Researcher: The target is a putative small protein from bacteria.

Target sequence: MTSITLNLPDTAFSALRKTPDEFAQEMRIAAAVKWYELEQVSQGKAAEIAGLTRADFIQALSRYQVSPFQYTEADLIQELSNAD

Starting binder sequence: SLLNKEERRERRREILEIASGVRTALEKERGTLNAEKFDEILGKVDEGIEAILELIDSGDMTKDVARNVRRGLLGFYERVVRAIEKVKAASAAQ

Predicted complex (target, then binder):
Amino acid sequence: MTSITLNLPDTAFSALRKTPDEFAQEMRIAAAVKWYELEQVSQGKAAEIAGLTRADFIQALSRYQVSPFQYTEADLIQELSNAD
Amino acid sequence: SLLNKEERRERRREILEIASGVRTALEKERGTLNAEKFDEILGKVDEGIEAILELIDSGDMTKDVARNVRRGLLGFYERVVRAIEKVKAASAAQ
């Protein structure tokens, strides 16, 4: 397990009306949701990064209006067209 | 608000029906399209469905989350159908 420390301006916490702990938790979740949306990580890995169960991560996706099914039509056309 | 017992049962049934629709649509085309990718697509669908069913069965799914999940799965099903139609149309035009 690896710990990291971030130094942020005090105004970052007040802007979101969060304690430092709440801010850190939501920052992890927001990043995981975005990386999942960008298809950089699987749903399971995103949940792990966020520190959530997969079920709780699906709930978090709803708050961010992100679909738990991320294949686009273009991706599907490409996948179904390729012979190899 | 959380789904009640009857709502959980209905959402479970609905989720499985849509997932079956995706599988049926792809399996119908197995002899026509790139079958290697079908299993990858179906595997991702199965993974997502498993997580959703776990959430339903835990009793922790809210009505808002249920709506988001249903919209996402229906949208995905529609994209699969359209993608199949476009790939077949392109093949027929050669």

Modeller: All structures and binding outcomes here are computed predictions, not measurements.

Researcher: What is the verdict on the first trial, methionine in place of the binder's Val69?

Modeller: Unfavourable; predicted binding goes down. In helix 3, valine only grazes target Ile58, Pro68 and Phe69. Methionine rests against the first two, but hydrogen bonds to target Tyr71 and the Val66 backbone disappear elsewhere, so the longer chain may shift the fit. The starting design remains the incumbent.

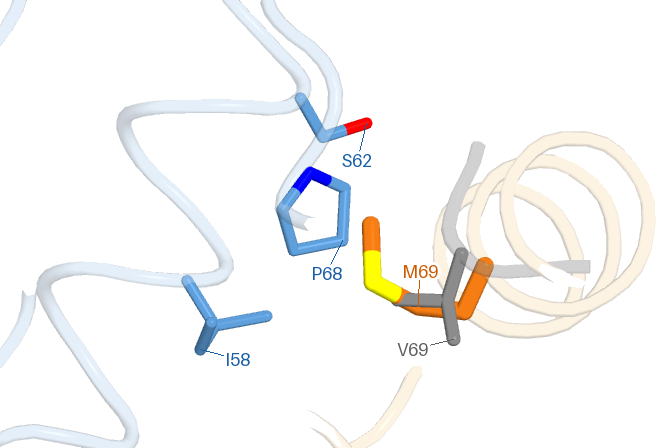
Methionine in place of Val69, with the old side chain gray, the new one orange, and target Ile58, Ser62 and Pro68 blue. These views use one predicted model apiece and draw its polar contacts as dashes; the description keeps to bonds found in a majority of the models.

Researcher: Is serine in place of Asn34 a gain or a loss?

Modeller: Seemingly neither; the prediction is a wash. This loop asparagine hydrogen-bonds to the backbone of target Asn82, which the shorter serine hardly reaches. That bond appears dispensable.

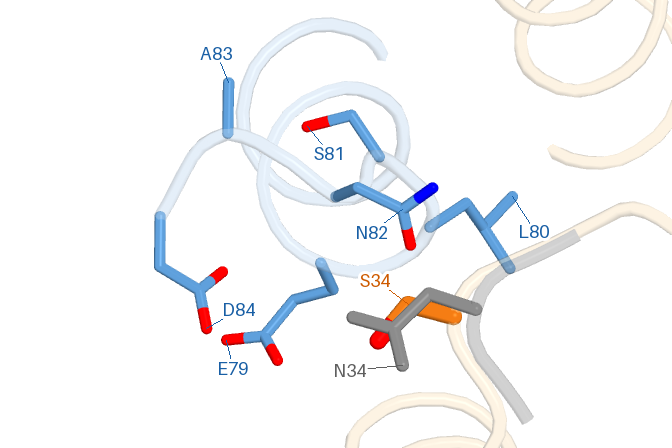
Serine in place of Asn34, beside target Glu79 through Asp84.

Researcher: Does methionine in place of Phe76 make a better binder?

Modeller: No, it is predicted comparable. The ring in helix 3 lies against target Phe69, Tyr71 and Leu76. Methionine keeps the aromatic partners, which may suffice, while binder Asn34 picks up contacts elsewhere.

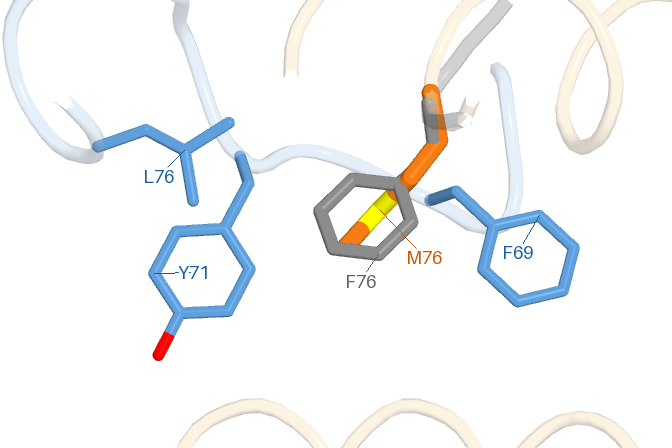
Methionine in place of Phe76, with target Phe69, Tyr71 and Leu76.

Researcher: Does glutamine in place of Asn34, with leucine in place of Val87, outperform the incumbent?

Modeller: No, they are predicted to perform alike. Glutamine trades target Asn82 for Ala83. Leucine, in helix 3, retains target Ile77 and Leu80 and adds Ser81, without evident reward. The starting design stays.

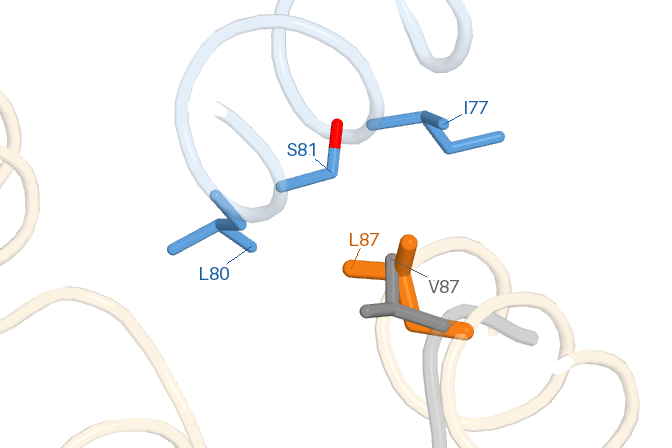
Leucine in place of Val87, with target Ile77, Leu80 and Ser81.

Researcher: Any binding benefit from aspartate in place of Gly72?

Modeller: Yes, a large predicted benefit, and this becomes the incumbent. Glycine in helix 3 scarcely meets the target, whereas aspartate settles against target loop residues Ser67 and Pro68. Binder Asn68 also gains a hydrogen bond to target Ser62, though some other contacts go. A side chain here plausibly fills a gap, and replacing flexible glycine may steady the helix.

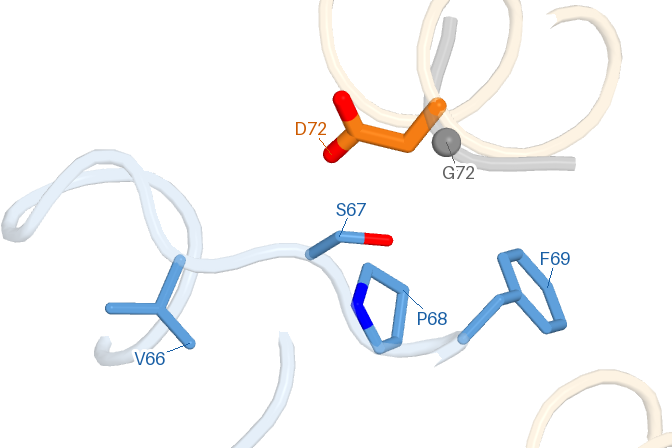
Aspartate in place of Gly72, beside target Val66 through Phe69.

Researcher: What is the verdict on threonine in place of Val65, with glutamine in place of Ser91?

Modeller: Favourable; predicted binding goes up, and both helix 3 substitutions carry forward. Valine simply touches target Ser62, while the similarly sized threonine brings a hydroxyl and hydrogen-bonds to target Gln59 and Ser62. Binder Asp60 and Thr62 also gain bonds to that glutamine. Binder position 91 has no lasting contact either way, so threonine is the likelier cause, though it is not tested alone.

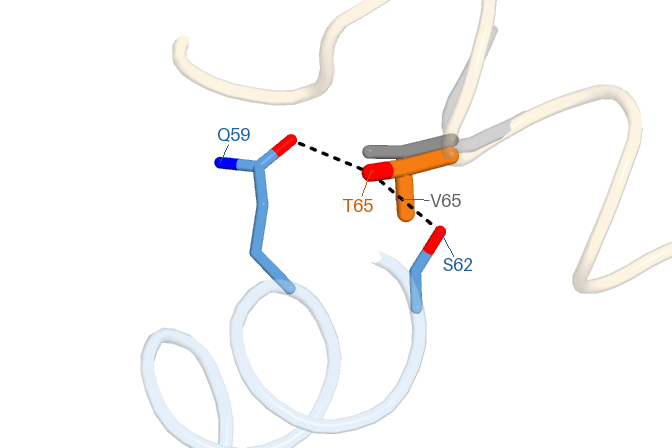
Threonine in place of Val65, with target Gln59 and Ser62.

Researcher: Is lysine in place of Asp60 a gain or a loss?

Modeller: Seemingly neither; predicted binding is level. In this binder loop, lysine turns a like-charge encounter with target Asp56 into a salt bridge and preserves the backbone bond to target Gln59. Water may screen these charges enough to mute the change.

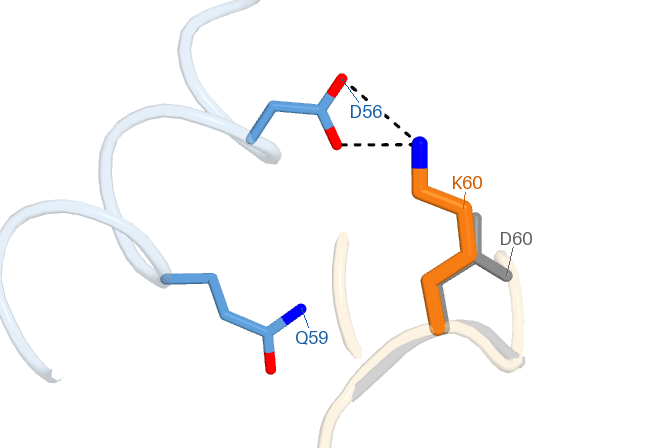
Lysine in place of Asp60, with target Asp56 and Gln59.

Researcher: Is the binder better with alanine in place of Met61, isoleucine in place of Thr65 and valine in place of Leu73?

Modeller: No, it is predicted far worse. Isoleucine cannot make threonine's hydrogen bonds to target Gln59 and Ser62. Alanine loses methionine's faint contact with that glutamine, and the surrounding loop's backbone bonds to it vanish. Valine still meets target Phe69. The broken polar network is a plausible cause, but the substitutions are not separated.

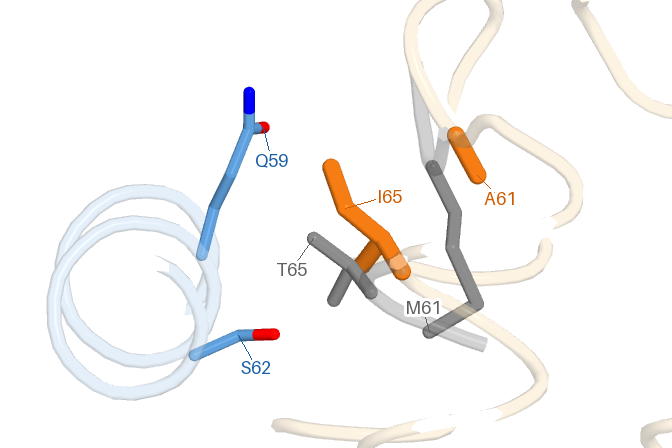
Isoleucine in place of Thr65 and alanine in place of Met61, with target Gln59 and Ser62.

Researcher: Does methionine in place of Leu33, with leucine in place of Phe76, outperform the incumbent?

Modeller: No, their modelled binding is alike. The loop methionine keeps leucine's contact with target Leu80. At binder position 76, leucine holds target Phe69 but gives up Tyr71 and Leu76, again suggesting that the ring is optional.

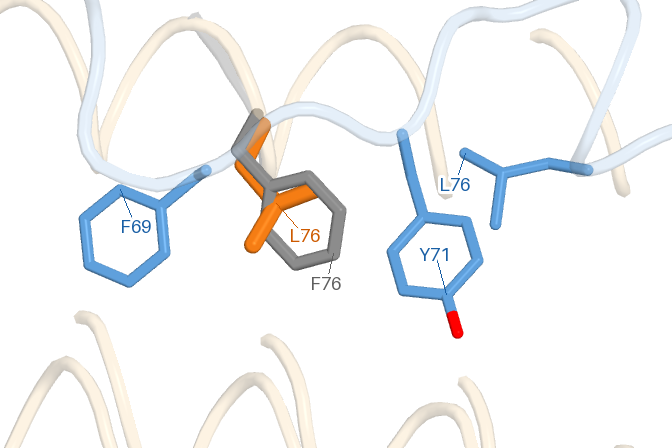
Leucine in place of Phe76, with target Phe69, Tyr71 and Leu76.

Researcher: Any benefit from isoleucine in place of Leu73?

Modeller: No predicted benefit, and no harm. Both isomers offer target Phe69 a hydrophobic surface from helix 3, and the branching seems to matter little.

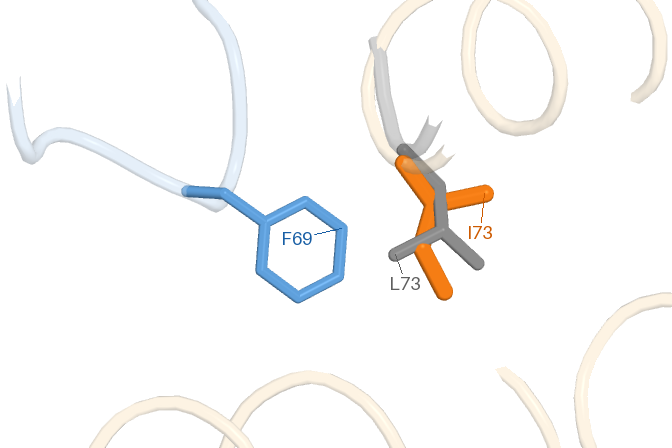
Isoleucine in place of Leu73, with target Phe69.

Researcher: What verdict would you give aspartate in place of Thr62?

Modeller: Neutral; predicted binding is flat, and the incumbent stays. This loop residue loses its side-chain hydrogen bond to target Gln59 but keeps the backbone one, which may be enough.

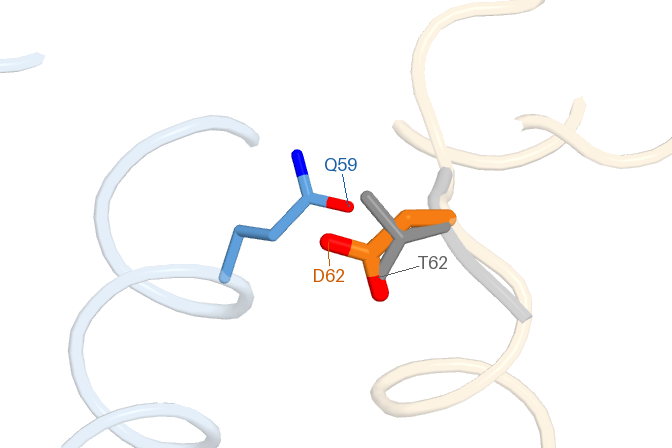
Aspartate in place of Thr62, with target Gln59.

Researcher: Take isoleucine in place of Phe38, glycine in place of Glu47 and threonine in place of Gly48. Gain or loss?

Modeller: A predicted gain, and all three helix 2 substitutions enter the incumbent. Where glycine hardly reaches the target, threonine hydrogen-bonds to target Gln43 and nestles against Pro68 and Phe69. Isoleucine maintains the contact with target Leu80, while removing glutamate sacrifices a salt bridge to target Arg54. Threonine's mixed polar and nonpolar character may drive the gain, but this trial does not isolate it.

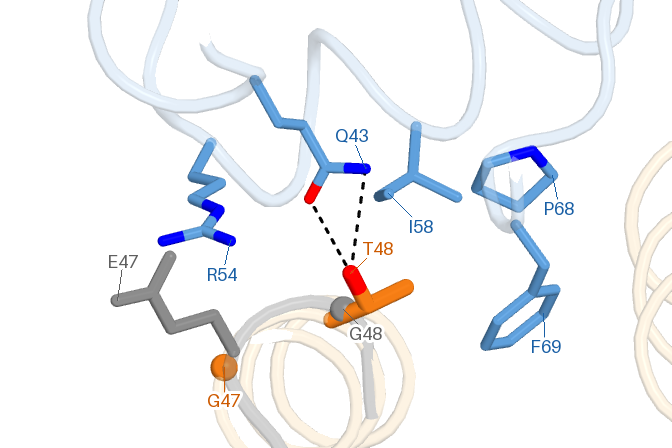
Threonine in place of Gly48 and glycine in place of Glu47, with target Gln43, Arg54, Ile58, Pro68 and Phe69.

Researcher: Is the binder better with isoleucine in place of Asp72 and tyrosine in place of Val80?

Modeller: No, it is predicted far worse. Isoleucine still meets target Ser67 and Pro68, and tyrosine, also in helix 3, still meets target Leu76. However, binder helix 2 loses contacts with target Gln43, Phe69 and Leu80. Bulky tyrosine may wedge the surfaces apart, or the target loop may prefer a polar neighbour.

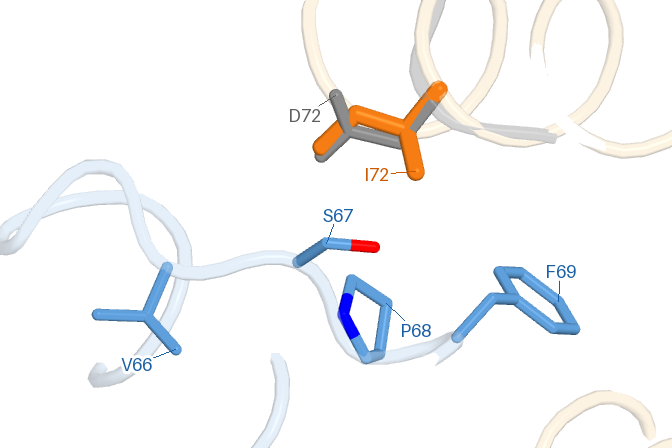
Isoleucine in place of Asp72, beside target Val66 through Phe69.

Researcher: Does glutamine in place of Glu40, with leucine in place of Val80, outperform the incumbent?

Modeller: No, they are expected to bind alike. Glutamine removes a negative charge in helix 2 near target Glu79, and leucine keeps valine's contact with target Leu76. Binder Ile38 slips off target Leu80. Modest extra bulk seems tolerated, and easing the repulsion brings no evident advantage.

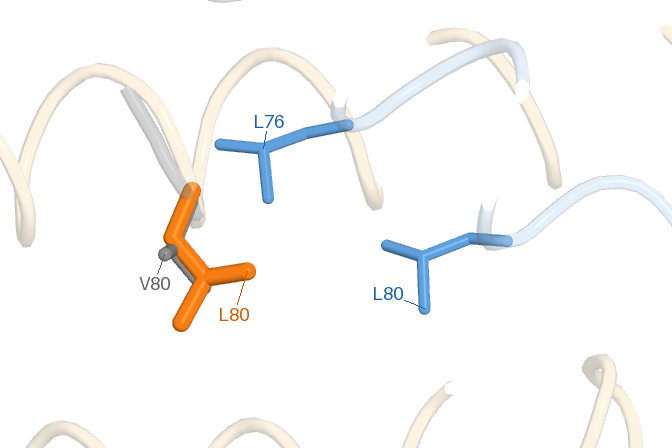
Leucine in place of Val80, with target Leu76 and Leu80.

Researcher: Any benefit from arginine in place of Thr48, with glutamine in place of Leu73?

Modeller: None; the pair is a predicted liability. Arginine exchanges threonine's hydrogen bond to target Gln43 for one to the target's Pro68 backbone. Glutamine still touches target Phe69, but sets a polar amide where leucine offers hydrocarbon. Crowding, a poorer hydrophobic match or both could be responsible.

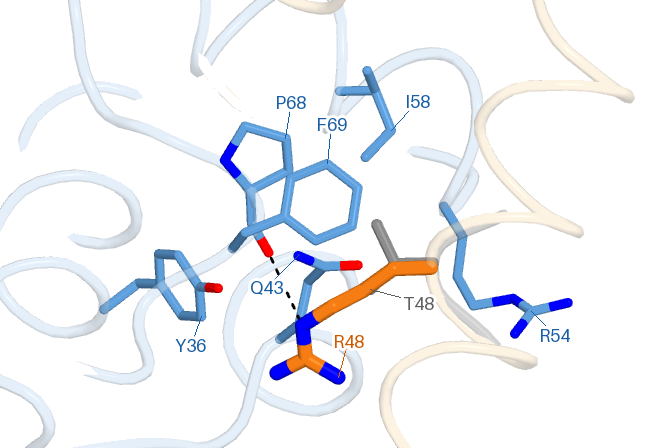
Arginine in place of Thr48, with target Tyr36, Gln43, Arg54, Ile58, Pro68 and Phe69.

Researcher: What is the verdict on leucine in place of Asn34?

Modeller: Neutral; predicted binding is flat. In the incumbent, asparagine hydrogen-bonds with target Leu80, Ser81 and Asn82, a stretch that leucine only brushes. The contacts do not explain why that loss costs so little.

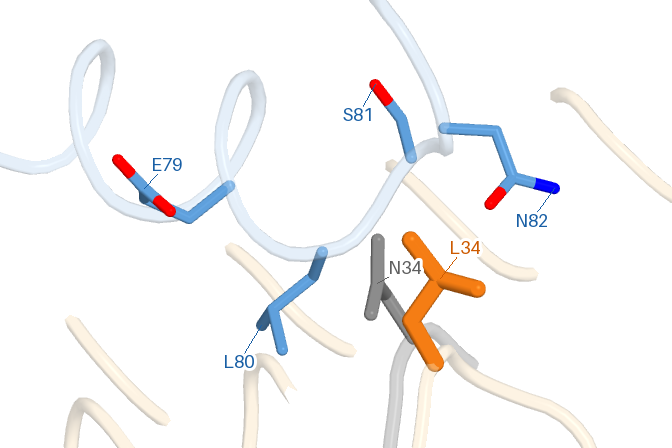
Leucine in place of Asn34, beside target Glu79 through Asn82.

Researcher: Which design is best overall?

Modeller: The incumbent, carrying Ile38, Gly47, Thr48, Thr65, Asp72 and Gln91. It is predicted to bind far better than the start, with a confidently modelled interface.

Its sequence: SLLNKEERRERRREILEIASGVRTALEKERGTLNAEKIDEILGKVDGTIEAILELIDSGDMTKDTARNVRRDLLGFYERVVRAIEKVKAAQAAQ

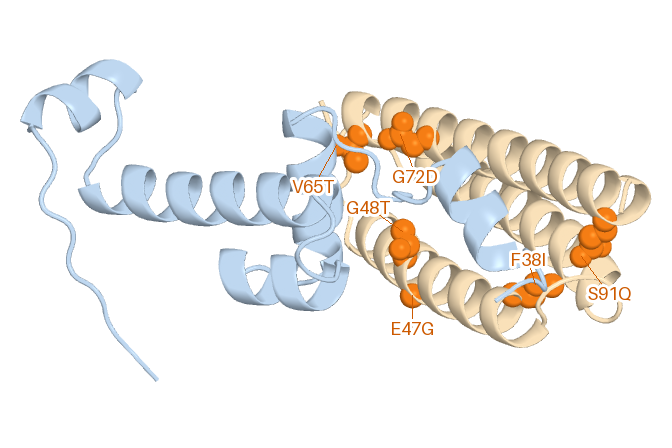
The final complex, with the target pale blue, the binder pale orange and side chains that differ from the start as orange spheres.

Researcher: What does this target want from a binder?

Modeller: The predictions favour a hydrophobic face with compact polar residues alongside it. Binder Ile49, Ile52, Leu73 and Phe76 surround target Phe69, while binder Ile41, Val80, Ala83 and Val87 cover the target's Leu76, Ile77 and Leu80 patch.

The clearest preference is for aspartate over glycine at binder position 72, against target Ser67 and Pro68. Combined substitutions also support threonine at binder position 65, bonding to target Gln59 and Ser62, and at binder position 48, bonding to target Gln43. Binder position 34 is permissive, position 76 accepts methionine or leucine, and improving charge matches at 40 or 60 shows no predicted reward.

The predictions argue against methionine at binder position 69. With less certainty, because each comes with other substitutions, they also disfavour isoleucine at 65 or 72, tyrosine at 80, arginine at 48 and glutamine at 73.